# A nanobody interface on a UpxY family antiterminator

The target is a UpxY family transcription antiterminator from an uncultured Alistipes species, possibly a single domain of it: MDNDRTCWFAVRTMYRNDLNVGRYLEARGAEVFIPMHYVDVKRGGVVRRMLEPVVRNIVFVRTCRSLLDRAKEELESKWAIRLFMNRETHEPIVIPEEQMRNFIAVAGTYDDQLLFLGIGEVDYKVGERVRIIAGPFRGAYGRLLRVKGHKRVVVEVESIMAVATTYMPTQMIEKIDDDAGR

The starting binder is a nanobody (VHH): QVQLVESGGGLVQAGGSLRLSCAASGRTLSTFGMGWFRQAPGKEREFVAAISGLSGSTYYADSVKGRFTISRDNAKNTVYLQMNSLKPEDTAVYYCAANPYTTRVVTDPSRYQYWGQGTQVTVSS

In silico complex, binder last:
Amino acid sequence: MDNDRTCWFAVRTMYRNDLNVGRYLEARGAEVFIPMHYVDVKRGGVVRRMLEPVVRNIVFVRTCRSLLDRAKEELESKWAIRLFMNRETHEPIVIPEEQMRNFIAVAGTYDDQLLFLGIGEVDYKVGERVRIIAGPFRGAYGRLLRVKGHKRVVVEVESIMAVATTYMPTQMIEKIDDDAGR
Amino acid sequence: QVQLVESGGGLVQAGGSLRLSCAASGRTLSTFGMGWFRQAPGKEREFVAAISGLSGSTYYADSVKGRFTISRDNAKNTVYLQMNSLKPEDTAVYYCAANPYTTRVVTDPSRYQYWGQGTQVTVSS
């Protein structure tokens, strides 16, 4: 019953094996997201824009638990992975579908000006809840916070990480404080 | 931002072949999941083929297996759909689609973030 449920998980990789692990998991039927950014690589006088992982050693994977456990076992001697674990339950962290979709709406633009934040780098609870209504992040929601001197919309994957947009002017956002607005 | 432009559509007799191209601009799509969908008049958009961004695994609708081949050329930032043994039932507008992650639910249009404007394929009997 529970082994048929497809969920989002996060795995930690080693030694910059993110793409190798991603390919392995995806080939076995998992859905995979790896935060990336474009970089310019100059070789022989030619500049090419290439995608590279920006948050090293984290791969997001949507699959069933049995596939993930088998992959961990099979990869142990090659591209070892470790699941992000809930410290209280000692079970893998399950990322809510909407939270992951919202994170991908920002991180999946691969905008060069995004900031990726570790746990505890920002007090996530203090910002006003907003929805982005214009621009490349339209439809995403999060908390409006000042990060590195600029107001940005921060989208969290709880207990794992967050992404902050570029500078976000007031006219591109709207408040969505339906419960706290009282 | 990502822009997808389809080309290669047209009128062809049944049994013929066409090769559709989907050229991407603005970003390199080497790690994107890519798909082809089609929509005939009065019908819902249906899945045709997909290629995963990481492993290169390919997927096909049952109605096109053995006749259509999806491929990608990362150097040209382009995805292709080779359509052989075309049938009148293949008449539709063909759309290229992309997302920044892979998906096993390749048949679901909501799993794709970027879409082209489409190219018409007409197969005469």

The site spans two target helices, one bearing Glu26 and the other Ile104, Gly108 and Thr109, together with strand residues such as Glu31, Val32 and Tyr38 and the loop residue Tyr110. All three of the binder's CDR loops reach it. Numbering is sequential along each chain and follows no antibody scheme.

All structures and effects on binding described here are computed, and none is measured at the bench. Each variant adds swaps to the best binder so far, the incumbent, and is compared with it.

## The surface around target Glu26 and Glu31

The first variant is Thr102Asn + Tyr114Phe, and predicted affinity is maintained. In CDR3, Thr102 lies against target Glu26 and hydrogen-bonds to the backbone of target Val32, whereas Asn packs on target Glu31 instead. Phe114 gives up a faint touch on target Thr109. The lost bonds appear dispensable or compensated here, and the starting binder remains the incumbent.

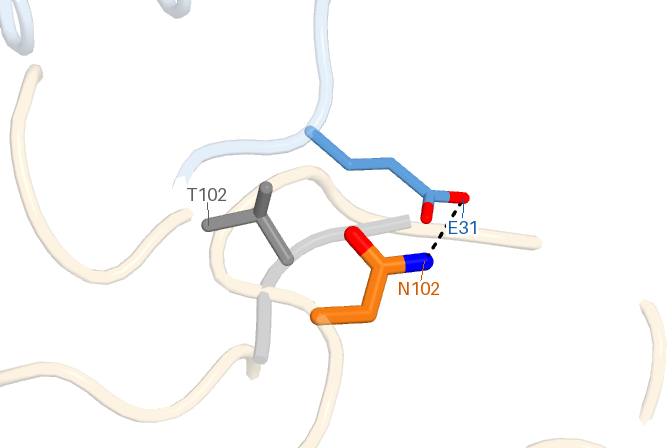
Thr102Asn beside target Glu31, with the old binder laid onto the new pose, the old side chain gray, the new one orange and target residues blue. Throughout, dashed lines are the polar contacts of just the one model drawn; the description keeps to bonds found in a majority of the models.

With Leu54Ile + Tyr59Phe in place, predicted binding is weaker than for the incumbent, and no reliable pose emerges. In CDR2, Leu54 nestles against target Gly22, Arg23, Glu26 and Val32, while Tyr59 only grazes Glu26. Isoleucine branches closer to the backbone and may fit this surface poorly, though the two swaps are not separated.

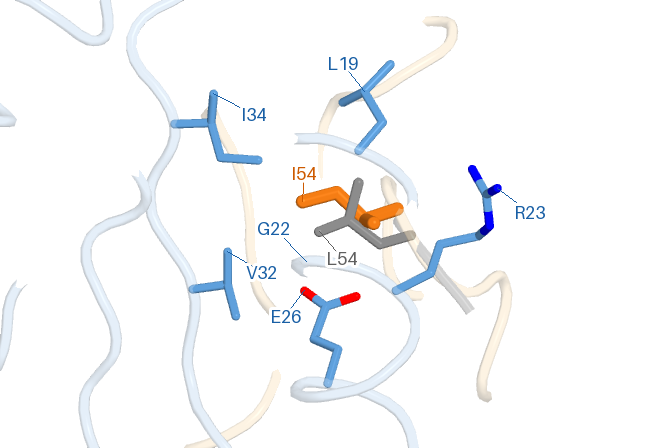
Leu54Ile among target Leu19, Gly22, Arg23, Glu26, Val32 and Ile34.

Adding Arg27Lys + Thr102Ser + Thr103Ile should make binding tighter. Ser102 keeps the backbone pairing with target Val32 and gains a hydrogen bond to target Glu26, whose carboxylate suits a hydroxyl. Binder Arg104 also bonds to the backbone of target Gly29. These gains may outweigh the losses: Ile103 cannot make threonine's bond to target Glu31, and Lys27 in CDR1 keeps target Tyr38 but releases Thr109. All three swaps are carried forward.

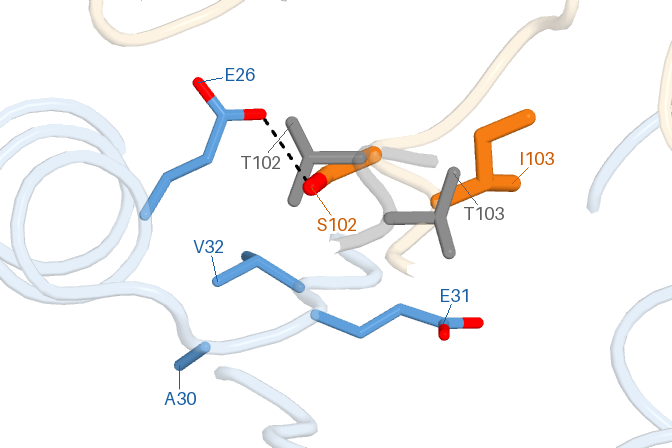
Thr102Ser + Thr103Ile beside target Glu26, Ala30, Glu31 and Val32.

Introducing Tyr101Ser + Gln113Tyr raises the predicted affinity. Tyr101 packs on target Phe33 and Ile104, whereas the small serine hydrogen-bonds to target Glu31. Tyr113 replaces an unengaged glutamine, lying along target Arg101, Ile104 and Ala105 and bonding to the Arg101 backbone. Binder Pro100 now reaches target Ile104, and binder Thr31 trades packing on target Met36 for a bond to Tyr110. The pair plausibly gives the acid a polar partner while keeping the helix covered, and this variant becomes the incumbent.

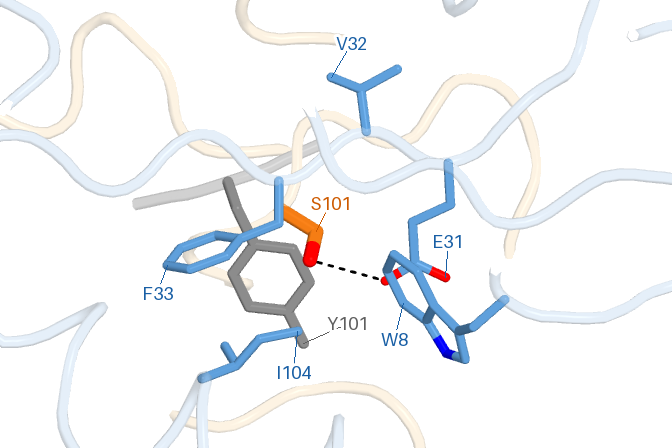
Tyr101Ser with target Trp8, Glu31, Val32, Phe33 and Ile104.

## CDR3 and the neighbouring loops

Thr31Ile + Pro100Val likely makes a much poorer binder than the incumbent. Ile31 exchanges the hydrogen bond to target Tyr110 for packing on target Met36 and Leu51. Val100 keeps proline's contacts with target Phe33, Ile104 and Gly108 and adds a backbone bond to Tyr110, but binder Tyr113 loses part of its hold on the helix. Losing either the hydroxyl or proline's rigidity could be responsible.

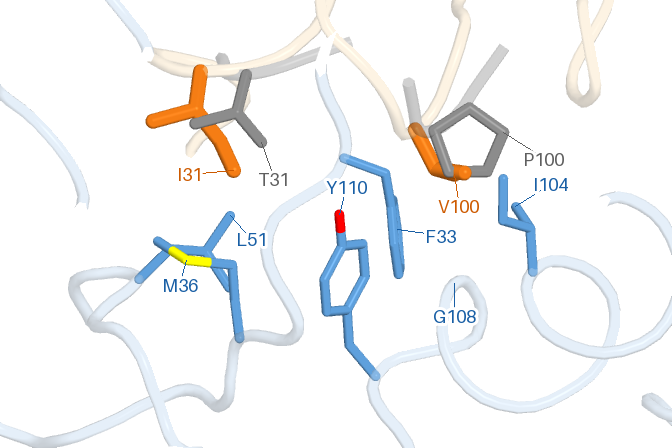
Pro100Val + Thr31Ile with target Phe33, Met36, Leu51, Ile104, Gly108 and Tyr110.

For Ser52His + Ser57Arg + Tyr114His, predicted affinity worsens sharply, leaving no trustworthy pose. In the incumbent, Ser52 hydrogen-bonds to target Glu26, while Ser57 merely brushes target Ala27 and Tyr114 brushes target Gly108 and Thr109. Crowding Glu26 with a ring is one plausible cause among three changes.

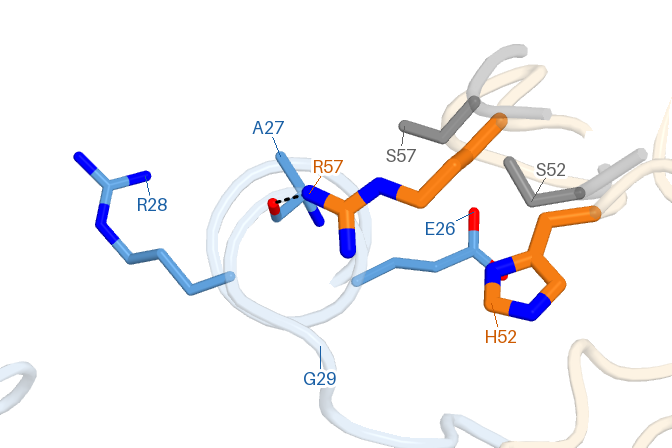
Ser57Arg + Ser52His near target Glu26, Ala27, Arg28 and Gly29.

With Pro100Val + Ser101Phe + Arg111Glu in place, modelled binding is far weaker, and the binder's placement is uncertain. Ser101 and Arg111 both engage target Glu31, by a hydrogen bond and a salt bridge respectively. Phenylalanine cannot supply the first, and glutamate would face a like charge. Any relief of the repulsion between binder Arg111 and target Arg62 seems insufficient.

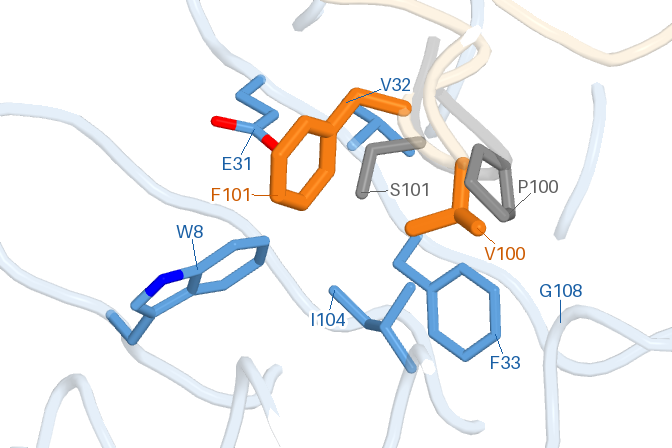
Ser101Phe + Pro100Val laid onto the earlier design's pose, with target Trp8, Glu31, Val32, Phe33, Ile104 and Gly108.

Adding Ser55Tyr + Ser101Met should make binding much weaker, and the complex has no dependable pose. Each swap removes a small hydroxyl side chain that bonds to a target acid, Ser55 to Glu26 and Ser101 to Glu31. Bulkier replacements probably struggle to reproduce these close contacts.

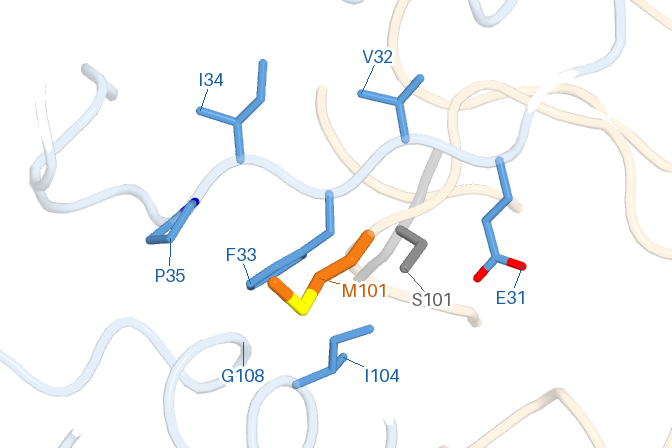
Ser101Met laid onto the earlier design's pose, with target Glu31, Val32, Phe33, Ile34, Pro35, Ile104 and Gly108.

Introducing Arg104Lys + Tyr113Lys lowers the predicted affinity. Binder position 104 touches the target only lightly with either side chain. Lys113, however, abandons the tyrosine's patch on target Arg101, Ile104 and Ala105 and just grazes target Thr109 and Pro136. Binder Thr31 also loses its bond to target Tyr110. A flat ring appears to suit this helix face better than a flexible cation.

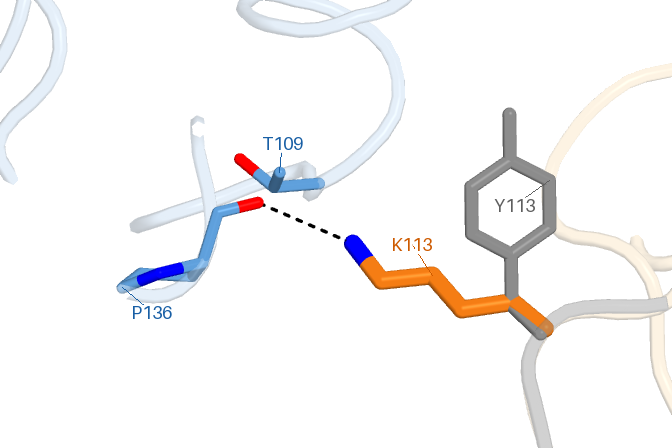
Tyr113Lys near target Thr109 and Pro136, with the old binder laid onto the new pose.

## CDR1 at target Tyr110, and contacts across the site

Lys27Thr + Phe32Tyr likely makes a much better binder than the incumbent. Lys27 by now bonds to the backbone of target Thr109, and threonine preserves that bond while giving up the packing on target Tyr38 and Thr109. Tyr32 keeps phenylalanine's contact with target Tyr110 and adds a hydrogen bond to the target Gly108 backbone. Binder Thr28 gains a bond to target Tyr38, although binder Tyr113 loses its own to target Arg101. Hydroxyls probably suit the exposed backbone at this helix end, and both swaps are carried forward.

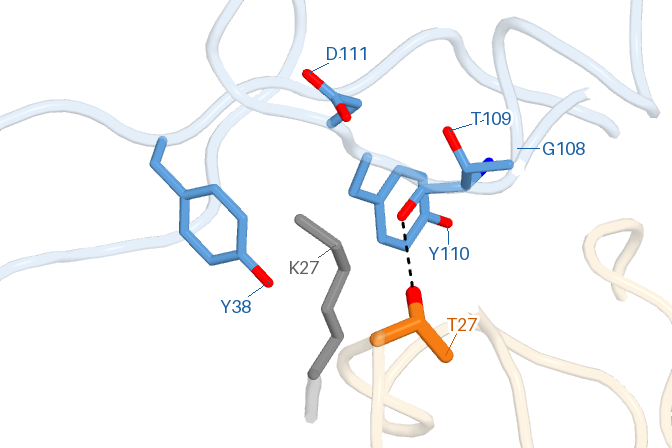
Lys27Thr with target Tyr38, Gly108, Thr109, Tyr110 and Asp111.

For Thr31Ile + Arg104Phe, predicted affinity falls steeply. Ile31 packs on target Met36, Leu51 and Tyr110 but again forfeits the hydrogen bond. Phe104 settles on target Glu26, Ala27 and Gly29, which arginine only skims. More packing does not help here, perhaps because it costs a polar bond and sets a nonpolar ring against an acid.

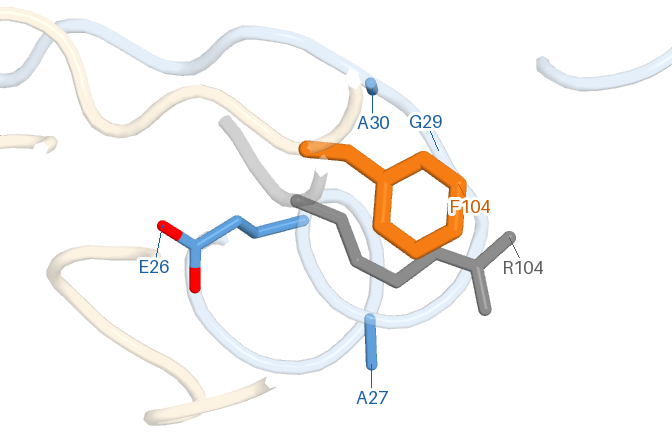
Arg104Phe beside target Glu26, Ala27, Gly29 and Ala30.

With Thr31Asn + Arg111His in place, binding is expected to be far weaker, and no convincing pose is found. Asparagine is polar but may not reproduce threonine's bond to target Tyr110. Histidine, shorter than arginine and mostly neutral, is unlikely to sustain the salt bridge with target Glu31.

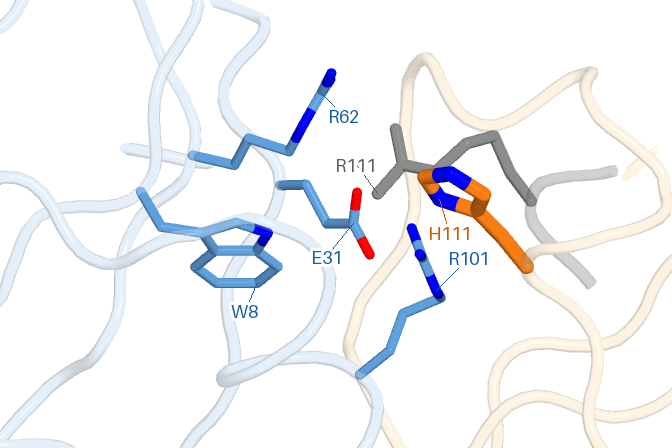
Arg111His with target Trp8, Glu31, Arg62 and Arg101.

Adding Thr31Ser + Ser52Tyr should weaken binding greatly. Ser31 retains the bond to target Tyr110, whereas Tyr52 rests on target Glu26 without serine's hydrogen bond, and binder Ile103 loses its packing on target Glu31. This points toward position 52, in keeping with the earlier histidine variant, although threonine's methyl group at position 31 may also matter.

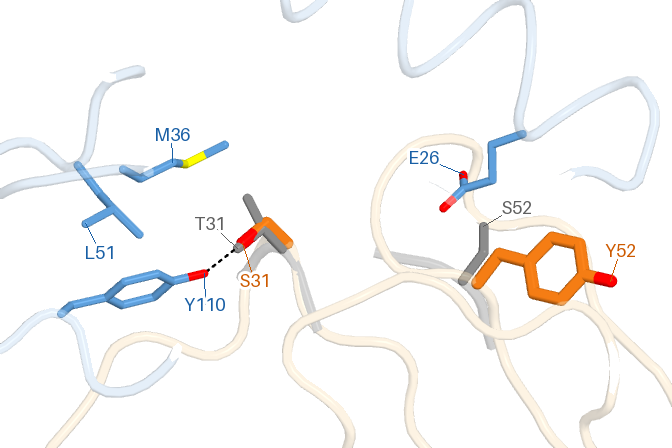
Thr31Ser + Ser52Tyr with target Glu26, Met36, Leu51 and Tyr110.

Introducing Thr27Asn + Arg111Ser lowers the predicted affinity substantially. Asn27 keeps the bond to the target Thr109 backbone, but Ser111 makes no lasting contact. The salt bridge to target Glu31 disappears along with the repulsion from target Arg62. Since small gains elsewhere do not compensate, the bridge appears to be worth its unfavorable neighbour.

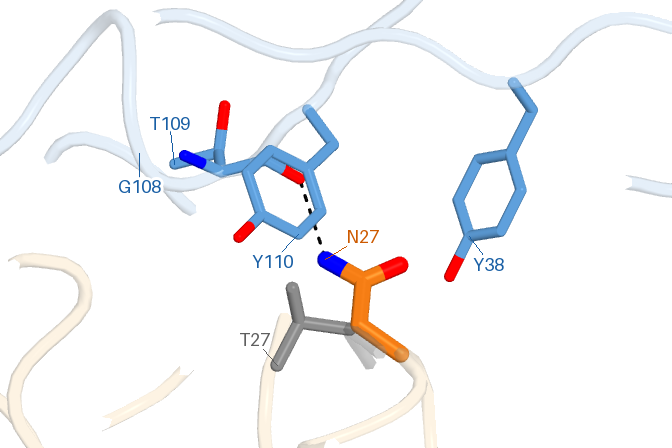
Thr27Asn with target Tyr38, Gly108, Thr109 and Tyr110.

## The loop contacts on the two helices

Pro100Leu + Ser110Pro likely makes a far poorer binder, with no credible pose. Pro100 sits against target Ile104 and Gly108, while binder Ser110 has no stable target contact. Removing one proline and adding another could reshape CDR3, and both earlier variants lacking Pro100 also fare badly.

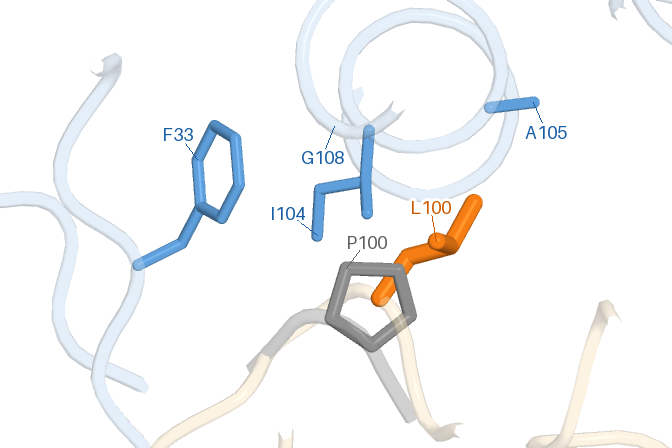
Pro100Leu beside target Phe33, Ile104, Ala105 and Gly108.

For Tyr32Asn + Ser55His, predicted affinity is much reduced. Asn32 loses the bond to target Gly108 and scarcely reaches target Tyr110, and binder Thr27 lets go of target Thr109. His55 packs on target Ala27 and keeps its backbone bond to target Glu26, but loses the side-chain bond. Both CDR1 and CDR2 thus seem to be loosened.

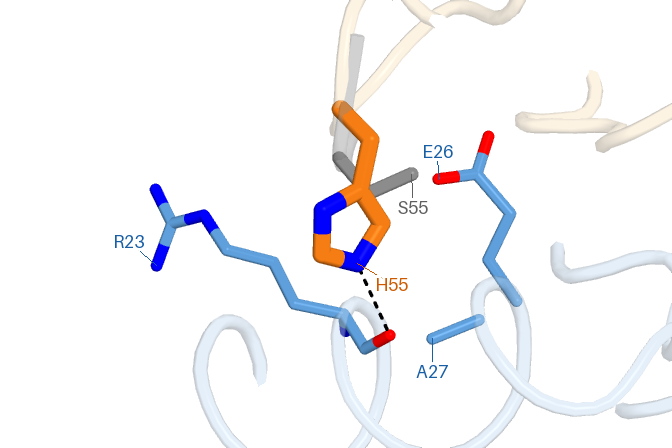
Ser55His beside target Arg23, Glu26 and Ala27.

With Arg104Asn + Tyr112Glu in place, modelled binding is far weaker and the pose is unresolved. Arg104 only skirts the target around Glu26 and Gly29, and Tyr112 has no persistent contact, so direct contacts do not explain the result. More negative charge near the target's acids, or lost support for CDR3, may contribute.

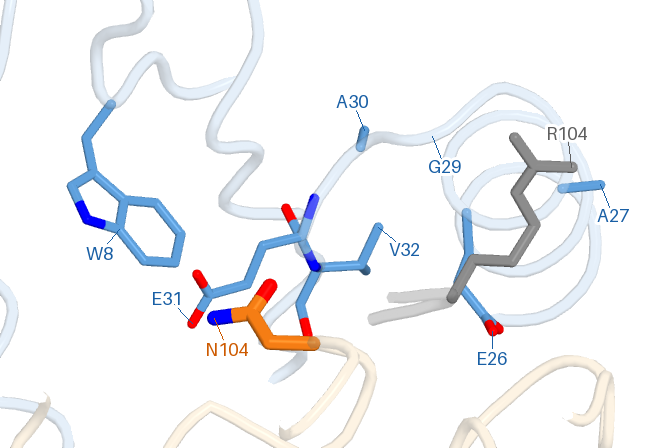
Arg104Asn laid onto the earlier design's pose, with target Trp8, Glu26, Ala27, Gly29, Ala30, Glu31 and Val32.

## What the target asks of a binder

The best design overall carries Arg27Thr + Phe32Tyr + Tyr101Ser + Thr102Ser + Thr103Ile + Gln113Tyr. It has a confidently modelled interface and is predicted to bind far better than the starting nanobody.

Its sequence is: QVQLVESGGGLVQAGGSLRLSCAASGTTLSTYGMGWFRQAPGKEREFVAAISGLSGSTYYADSVKGRFTISRDNAKNTVYLQMNSLKPEDTAVYYCAANPSSIRVVTDPSRYYYWGQGTQVTVSS

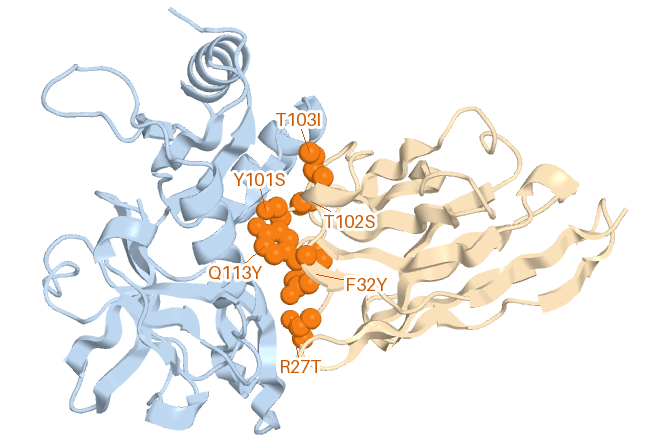
The final complex, with the target pale blue, the binder pale orange and side chains that differ from the start as orange spheres.

Because every variant combines swaps, preferences at single positions remain inferences. The predictions favor compact polar partners for the target's two glutamates: binder Ser52 and Ser55 for Glu26, and binder Ser101 for Glu31, joined by the positive charge of binder Arg111. Between them, binder Ser102 pairs its backbone with target Val32 and binder Ile103 rests on target Glu31.

In CDR1, they favor hydroxyl-bearing side chains. Thr27 and Tyr32 bond to the backbone of target Thr109 and Gly108, while Thr28 and Thr31 bond to target Tyr38 and Tyr110. The helices appear to want well-fitted packing, from binder Leu54 against target Gly22 and Arg23, and from binder Pro100 and the ring of Tyr113 around target Ile104.

The predictions disfavor bulky replacements for serines 52, 55 and 101, the loss of Arg111 or Pro100, and trading the hydrogen bond of Thr31 for nonpolar contact. Even lightly engaged Arg104 deserves caution, since every variant replacing it is predicted to bind more weakly.